Scientist: The target is Transmembrane protein 256 homolog, with this sequence: MAAVASVGQSVFYKIAGVSGFFAVIAGAYGSHAPSLNKPEAVKYKEVMQTGNLYHLVHTIVLLAVPFANKPKLVGGIFVTGMTLFSGSCYVVALAQNRKLGRLAPVGGTLLMAGWLAFLL

The starting binder is an antibody Fv: VH: EVQLVQSGAEVKKPGASVKVSCKASGYTLTDYDMHWVRQAPGQGLEWIGGIERDNGLIIYRRKFQGRVTMTADTSTSTVYMELSSLRSEDTAVYYCAREKGTGFDYWGQGTLVTVSS VL: DVQVTQSPSSLSASVGDRVTITCRSSQSEILFFTKLFYSWYLHKPGKAPQLLIYENTNRASGVPDRFSGSGSGTDFTLTISSLQPEDFATYYCMQEDPDFPTFGQGTKVEIK

A model of the two together, with the target as the first chain:
């Protein structure tokens, strides 16, 4: 009861709300953007969709972070990982330039570390 | 009318340096990456290094690190590649080629560099 | 360093034949953002290389329909559906690595 009552006051709950709002906008934009619907841009649309999927999934994970043994560590890792991974995906897709995605592997590694950090 | 025009053939002795120019026309130089590729006699194509568009980041193949310097002069739309401490195995045709995420779509005519004693 | 291996190293074919050349990369696909992309070049002695295919399957401007690219993962294939006399050349694939583009060793296509 006490742990459930405090979740809504967590900074990670609020971050999830804002992140989810923008993830829905990014998904809608990625589906309808003329530059991503050209035949030669198929792979960039796929990158946008992957970034959006990971953005939404890990936004949902932030709602569970207040229940972790080390919520600041776990939440910090996920927010950083989401920013680098999904942020890189969005930048690559919208600029249609794969060289702008050099930080995505770092982001993906942080997301994996975030899941493992639940074990601590 | 995109064109990449390179400087003329060079003959050099071992230990010298060579500087090959590549003048771009028909487009804005900084809108595209510029790469250098060489082909030694009887060998395949070998990427040497490149300059990224917009940010000017320069990356060299490890094999050439320390011997190659690439520069760009946007006022003349010209990119330069300088290779120092030349060896006989550096004898090759050197090409510049542009790129914007779609492969190397335009190439210079090539510059033969011959290294002989 | 990434290595890109072409197969075969050379081949002989007649006009009208279907020709297939394959590239393979030594690079790992551990992270899904590291999807591998290839471009293909035609190279004749004394001339600059010519781009045929970029980003695995996209035909460059002015390239005839007989050239096509296919494949995924670490393996990528160039197909010439009906070999023409002007297609005698050496063909190179290149892995379109964002930092370190890497050419294959080349495939010499000889027309009988």
């Amino acid at each position: 009861m006490a742990a459930v009552a405090s979740v809504g006051q967590s900074v990670f709950y609020k971050i999830a709300g804002v992140s989810g709002f923008f993830a829905v906008i990014a998904g809608a934009y990625g589906s309808h953007a003329p530059s991503l619907n050209k035949p030669e841009a198929v792979k960039y649309k796929e990158v946008m969709q992957t970034g959006n999927l990971y953005h939404l999934v890990h936004t949902i994970v932030l709602l569970a972070v207040p229940f972790a043994n080390k919520p600041k560590l776990v939440g910090g890792i996920f927010v950083t990982g989401m920013t680098l991974f999904s942020g890189s995906c969005y930048v690559v897709a919208l600029a249609q330039n794969r060289k702008l995605g050099r930080l995505a592997p770092v982001g993906g590694t942080l997301l994996m570390a975030g899941w493992l950090a639940f074990l601590l | 009318e995109v064109q990449l025009v390179q400087s003329g053939a060079e003959v050099k002795k071992p230990g010298a340096s060579v500087k090959v120019s590549c003048k771009a026309s028909g487009y804005t130089l900084t809108d595209y990456d510029m790469h250098w590729v060489r082909q030694a006699p009887g060998q395949g194509l070998e990427w040497i290094g490149g300059i990224e568009r917009d940010n000017g980041l320069i990356i060299y193949r490890r094999k050439f690190q320390g011997r190659v310097t690439m520069t760009a002069d946007t006022s003349t739309s010209t990119v330069y590649m300088e290779l120092s401490s030349l060896r006989s195995e550096d004898t090759a045709v050197y090409y510049c080629a542009r790129e914007k995420g779609t492969g190397f779509d335009y190439w210079g005519q090539g510059t033969l560099v011959t290294v002989s004693s | 360093d990434v290595q890109v291996t072409q197969s075969p190293s050379s081949l002989s074919a007649s006009v009208g034949d279907r020709v297939t050349i394959t590239c393979r990369s030594s690079q790992s696909e551990i992270l899904f953002f590291t999807k591998l992309f290839y471009s293909w070049y035609l190279h004749k002695p004394g001339k600059a290389p010519q781009l045929l295919i970029y980003e695995n399957t996209n035909r460059a401007s002015g390239v005839p329909d007989r050239f096509s690219g296919s494949g995924s993962g670490t393996d990528f294939t160039l197909t010439i559906s009906s070999l023409q006399p002007e297609d005698f050349a050496t063909y190179y694939c290149m892995q379109e690595d964002p930092d370190f583009p890497t050419f294959g060793q080349g495939t010499k296509v000889e027309i009988k």

Where do they meet, numbering each chain sequentially?

Colleague: Every structure and outcome here is computed, with nothing measured in an assay. The target site is mostly helical, with basic residues K43, R98, K99 and R102 alongside hydrophobic ones such as V47, Y54, F85 and V92. Initially, heavy D33 and E99 form salt bridges with target K99, heavy E52 and light D99 with target R102, light E55 and E96 with target R98, and light K35 with target E46. Phenylalanines in CDR-L1 add packing. Each round is compared with the reference, the best design so far.

Scientist: What does heavy E52A, in CDR-H2, do?

Colleague: Predicted affinity falls. The glutamate lies against target K99 and pairs with target R102, whereas the alanine variant has no reliable pose. Losing both reach and negative charge probably accounts for this.

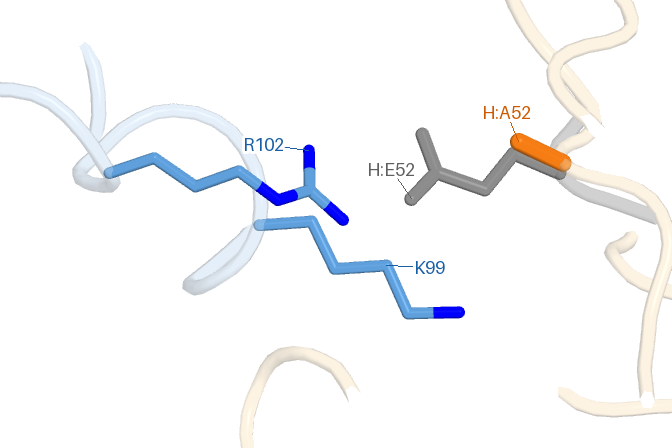
Heavy E52A overlaid on the earlier pose near target K99 and R102, with the old side chain gray, the new one orange and target residues blue. Only one of the repeated predictions is pictured each time, with dashes for its possible hydrogen bonds; the text counts only contacts that most of the models share.

Scientist: And light D99T, in CDR-L3?

Colleague: The modelled interface improves, and this becomes the reference. Threonine gives up the salt bridge to target R102 and makes no lasting contact. Elsewhere, heavy D54 gains a hydrogen bond to target N97 and light D97 a salt bridge to target R98, though light F32 loses some packing. The benefit may come from that rearrangement.

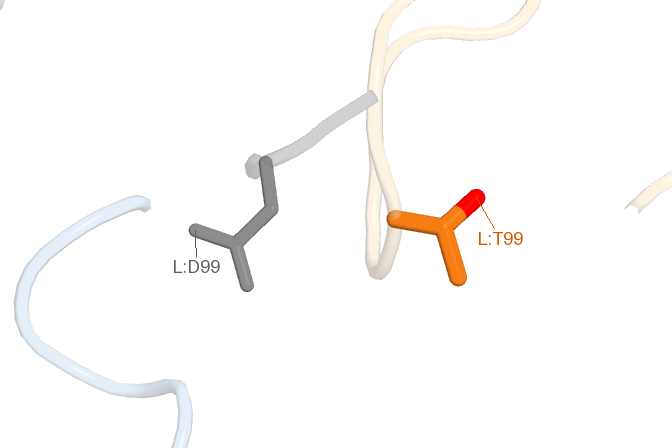
Light D99T, with the old binder superimposed on the new pose.

Scientist: How about light E55D, in CDR-L2?

Colleague: Predicted affinity is about level, so the reference stays. Glutamate pairs with target K43 and R98, while the shorter aspartate reaches only K43. New contacts, including a restored salt bridge from light K35 to target E46, may compensate.

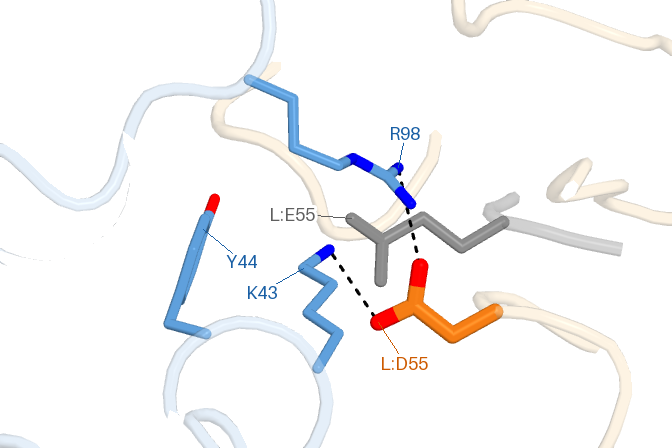
Light E55D with target K43, Y44 and R98.

Scientist: What about light E55W at the same position?

Colleague: It is predicted to impair binding severely. Tryptophan cannot form either of the glutamate's salt bridges, and the complex cannot be placed with confidence. A large ring probably fits poorly here.

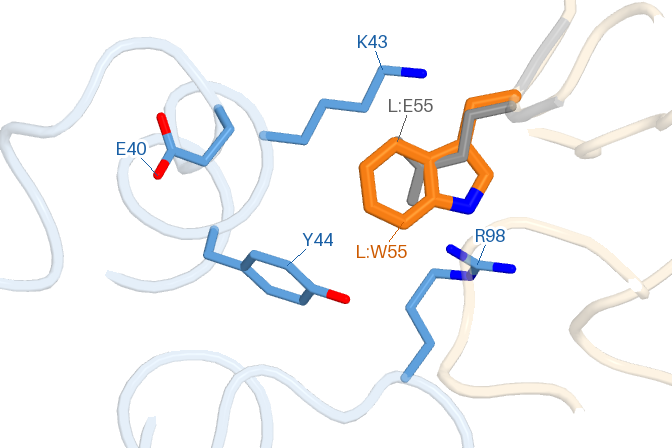
Light E55W on the earlier pose, near target E40, K43, Y44 and R98.

Scientist: What happens with light F37Y, in CDR-L1?

Colleague: The modelled interface holds steady, and the replacement is not kept. Phenylalanine rests against target R98; tyrosine does too, and also meets target K43. The ring seems to do the work, with room for a hydroxyl.

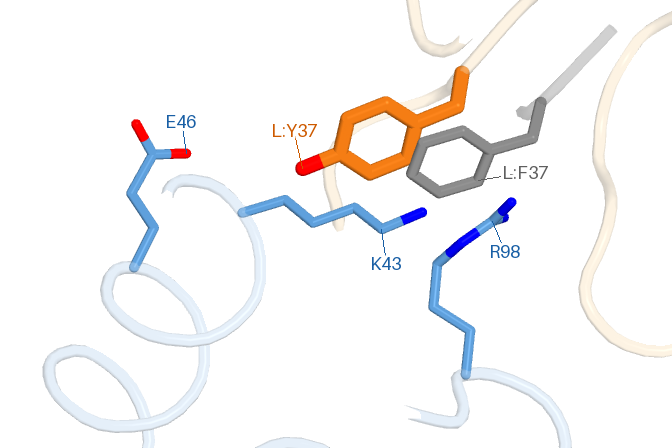
Light F37Y with target K43, E46 and R98.

Scientist: And heavy R53S, in CDR-H2?

Colleague: Predicted affinity falls sharply. Arginine lies against target N97, and the serine variant has no dependable pose. The long side chain may support this arrangement, although that contact alone hardly explains so large a loss.

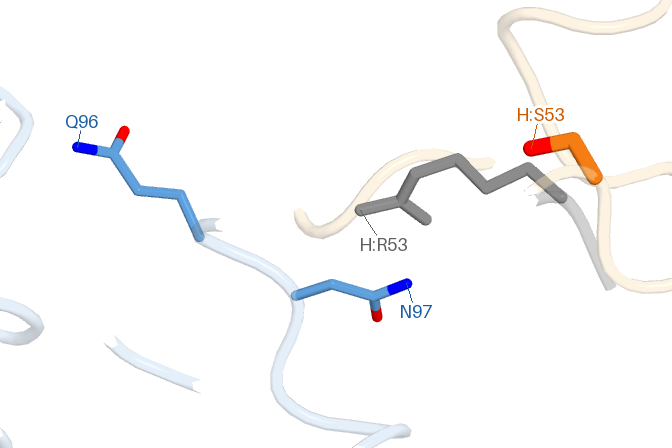
Heavy R53S on the earlier pose, beside target Q96 and N97.

Scientist: Back in CDR-L1, how does light F37Q fare?

Colleague: The modelled interface deteriorates greatly, leaving the pose uncertain. Since phenylalanine and tyrosine both serve here, I infer that target R98 favors a flat aromatic partner, which flexible, polar glutamine cannot provide.

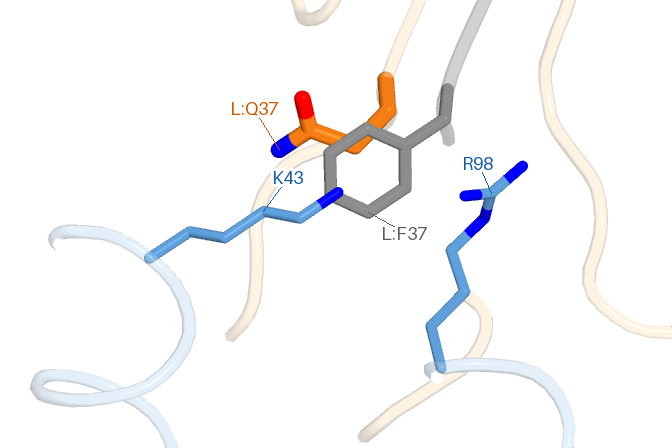
Light F37Q with target K43 and R98.

Scientist: What about heavy D54F/G101H, spanning CDR-H2 and CDR-H3?

Colleague: Together they are predicted to impair binding badly. In the reference, the aspartate hydrogen-bonds to target N97 and the glycine grazes target R98. The variant gives no trustworthy pose. Losing that bond or adding bulk could be responsible, but the replacements cannot be judged separately.

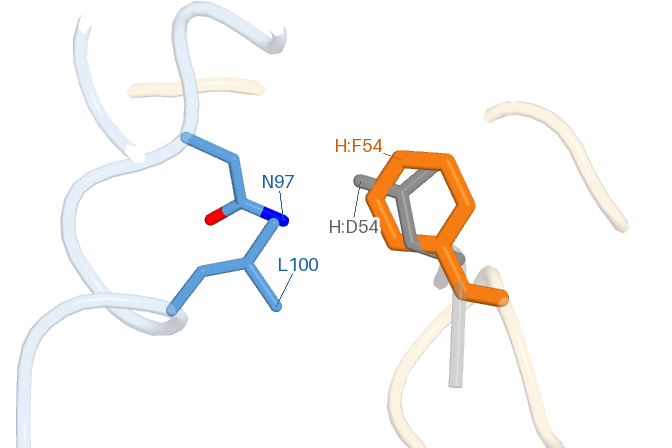
Heavy D54F on the earlier pose, near target N97 and L100.

Scientist: And heavy D33N, in CDR-H1?

Colleague: Predicted affinity falls steeply, and no clear pose emerges. Asparagine is about the size of aspartate but cannot form its salt bridge with target K99, which suggests that the charge itself matters.

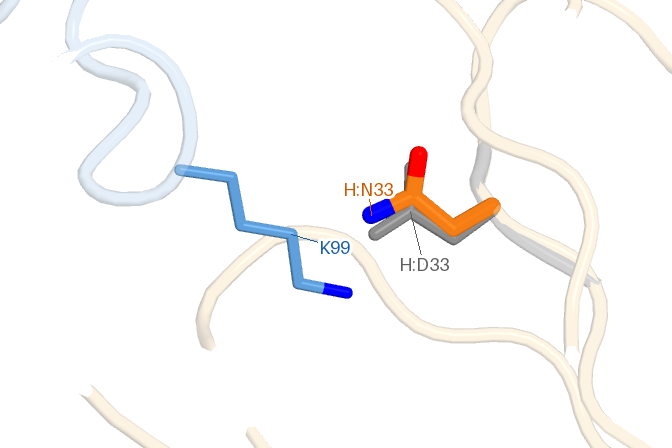
Heavy D33N on the earlier pose, beside target K99.

Scientist: What does light K35F do in CDR-L1?

Colleague: Predicted affinity rises, giving a new reference. By now the lysine has no stable target contact, whereas phenylalanine nestles against target V47, C89, V92, G101 and A104. Covering this largely nonpolar patch plausibly explains the gain. The pose also shifts: heavy E99 pairs with target R98 and light E29 with target K43, while light E55 loses its bridge to K43 and heavy R53 and D54 release target N97.

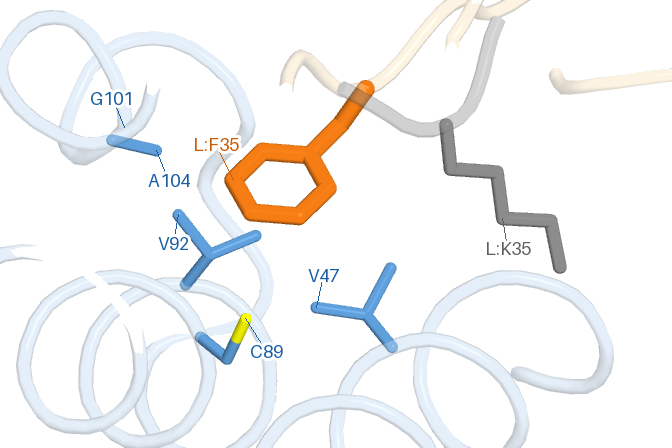
Light K35F, with the old binder on the new pose, among target V47, C89, V92, G101 and A104.

Scientist: How about heavy T102S, in CDR-H3?

Colleague: It is predicted to improve binding and is carried forward. Threonine has no persistent contact, and serine only brushes target R98. However, backbone hydrogen bonds appear from heavy G101 to target R98 and from light L36 to target K43. Removing a methyl group may let the loops settle closer.

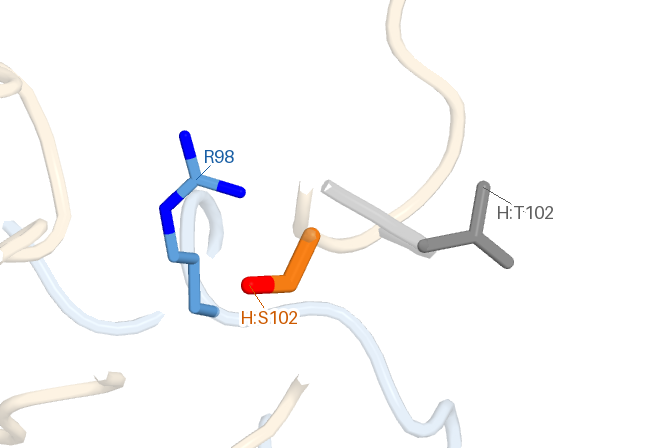
Heavy T102S beside target R98, with the old binder on the new pose.

Scientist: And light T99Q, in CDR-L3?

Colleague: The modelled interface deteriorates, so threonine stays. In the current pose it hydrogen-bonds to target R102, whereas glutamine merely leans against that residue. The short hydroxyl side chain appears better placed than the longer amide.

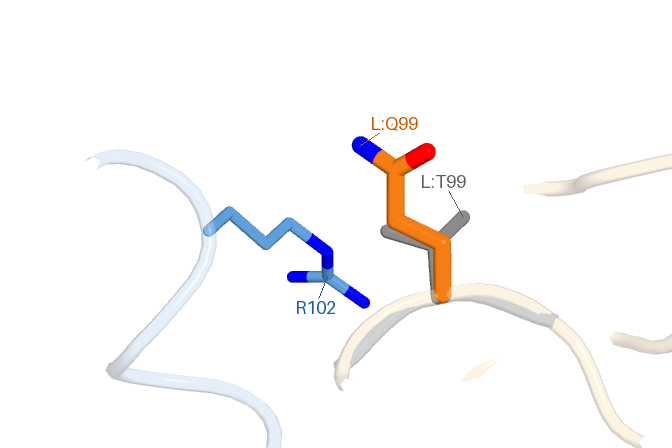
Light T99Q with target R102.

Scientist: What comes of light F33Y/E96A, in CDR-L1 and CDR-L3?

Colleague: Predicted affinity rises, and both enter the reference. The local contacts do not explain it. Phenylalanine lies against target Y54, F85, G108 and M112, while tyrosine just skims target K43. Alanine keeps the glutamate's packing against target R98 but loses its salt bridge.

Elsewhere, light L31 meets target Y54, heavy E99 gains a salt bridge to target K99, and heavy S102 hydrogen-bonds to target R98. Heavy R53 also stops crowding the like-charged target K99. These changes may outweigh the losses, which include the bridge from light E29 to target K43, but neither replacement can be credited alone.

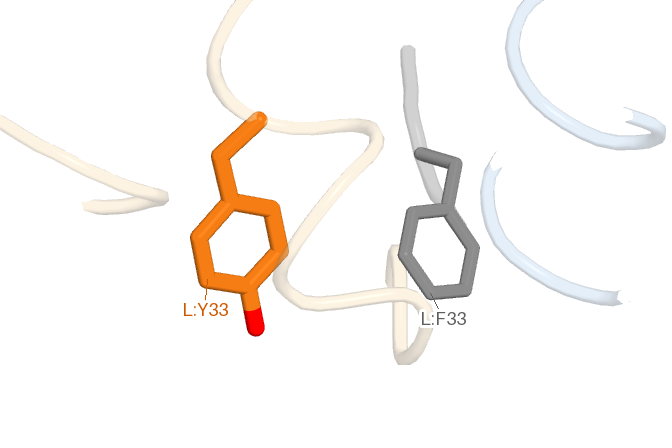
Light F33Y, with the old binder superimposed on the new pose.

Scientist: Returning to CDR-H3, what about heavy S102L?

Colleague: The modelled interface deteriorates markedly. Leucine still touches target R98 but cannot make serine's hydrogen bond. With threonine also trailing serine, this position seems to favor small size as well as a hydroxyl.

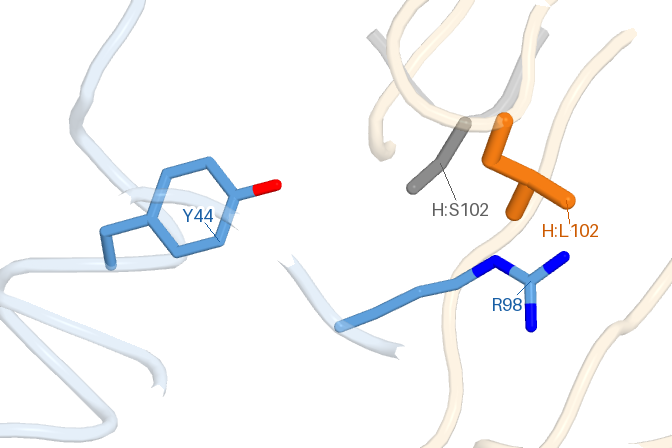
Heavy S102L with target Y44 and R98.

Scientist: And heavy E99Y/light P98Y, in the two CDR3 loops?

Colleague: Predicted affinity falls a long way. Heavy Y99 hydrogen-bonds to target R98 but forfeits the salt bridges to R98 and K99. Light Y98 keeps proline's contacts with target G101 and R102, trading K99 for P105. Heavy S102 and light T99 lose their hydrogen bonds too. The missing charge is a plausible cause, but losing proline's rigidity could also contribute.

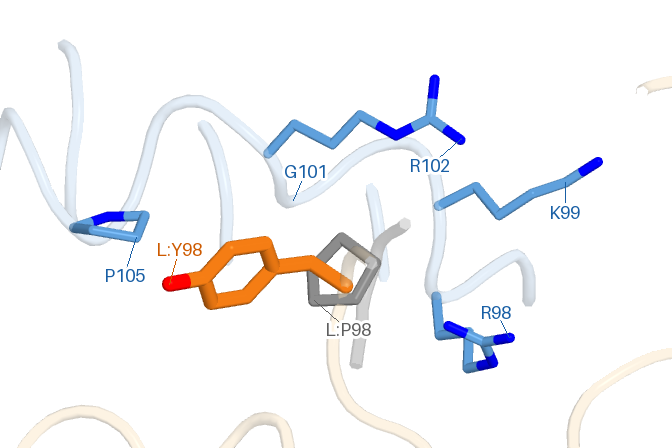
Light P98Y with target R98, K99, G101, R102 and P105.

Scientist: How does light E55N fare in CDR-L2?

Colleague: Predicted binding is essentially unchanged, and the reference stands. Glutamate now touches and hydrogen-bonds to target Y44, and asparagine keeps only the packing. The heavy E99 bridge to target K99 and the heavy S102 bond to target R98 also go, at little apparent cost. Given the aspartate and tryptophan results, a modest polar side chain seems sufficient.

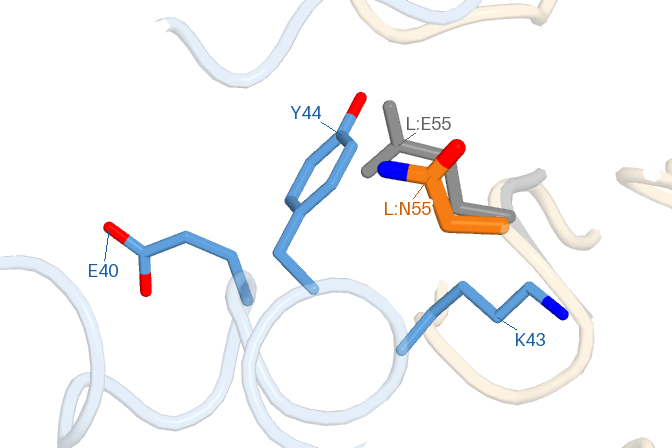
Light E55N with target E40, K43 and Y44.

Scientist: What about heavy L57Y/light N58R, in the two CDR2 loops?

Colleague: The pair is predicted to impair binding substantially. Heavy L57 makes glancing contact with target R102, and tyrosine finds no steady partner. Light R58 stays against target E40 but loses asparagine's hydrogen bond to its backbone, without forming a salt bridge. That bond may matter, though neither replacement is tested alone.

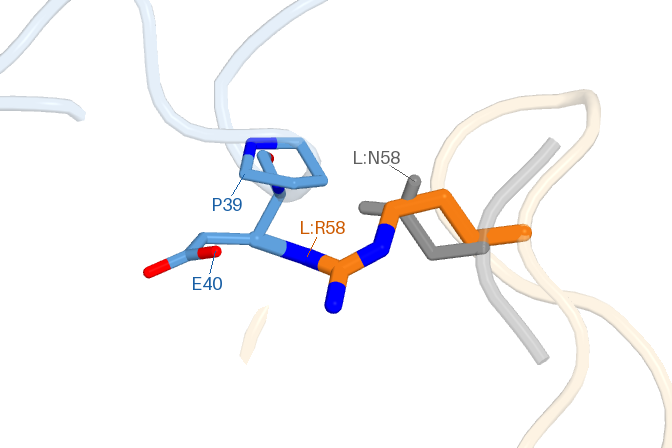
Light N58R with target P39 and E40.

Scientist: Which design ranks highest overall?

Colleague: The one carrying heavy T102S and light F33Y/K35F/E96A/D99T, whose predicted affinity is far above that of the start. Its sequence is: VH: EVQLVQSGAEVKKPGASVKVSCKASGYTLTDYDMHWVRQAPGQGLEWIGGIERDNGLIIYRRKFQGRVTMTADTSTSTVYMELSSLRSEDTAVYYCAREKGSGFDYWGQGTLVTVSS VL: DVQVTQSPSSLSASVGDRVTITCRSSQSEILFYTFLFYSWYLHKPGKAPQLLIYENTNRASGVPDRFSGSGSGTDFTLTISSLQPEDFATYYCMQADPTFPTFGQGTKVEIK

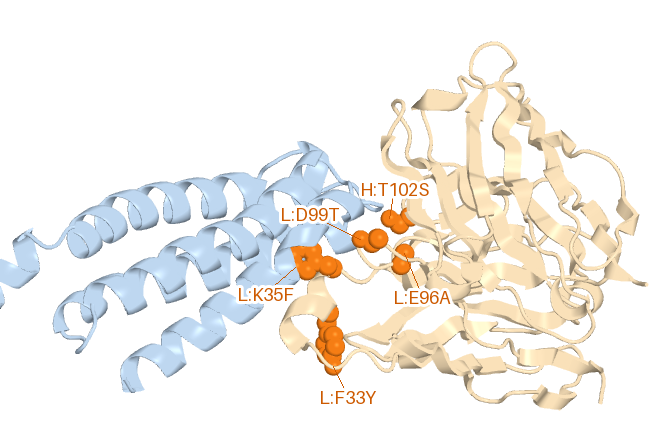
The whole final complex, with the target pale blue, the binder pale orange and side chains that differ from the start as orange spheres.

Scientist: So what does this target want from a binder?

Colleague: The predictions favor acids facing its basic stretch. In the confidently modelled final interface, heavy D33 pairs with target K99, heavy E52 with target R102, and heavy E99 with target R98 and K99. Not every acid is needed, since the best design does without those at light 96 and 99.

They also favor nonpolar cover from CDR-L1: phenylalanine at light 35 over target F85, C89, V92 and A104, light L31 against target Y54, and an aromatic ring at light 37 against target R98. Small hydroxyl residues suit the arginines, with heavy S102 bonding to target R98 and light T99 to target R102. Light P98 and N58 add contacts with target R102 and E40, respectively, though their individual importance is less certain.

The predictions argue against neutralizing those heavy-chain acids, removing the ring at light 37, lengthening light 99, or putting bulky hydrophobic side chains at heavy 102 or light 55. Shortening heavy R53 is also costly, at least in the earlier pose.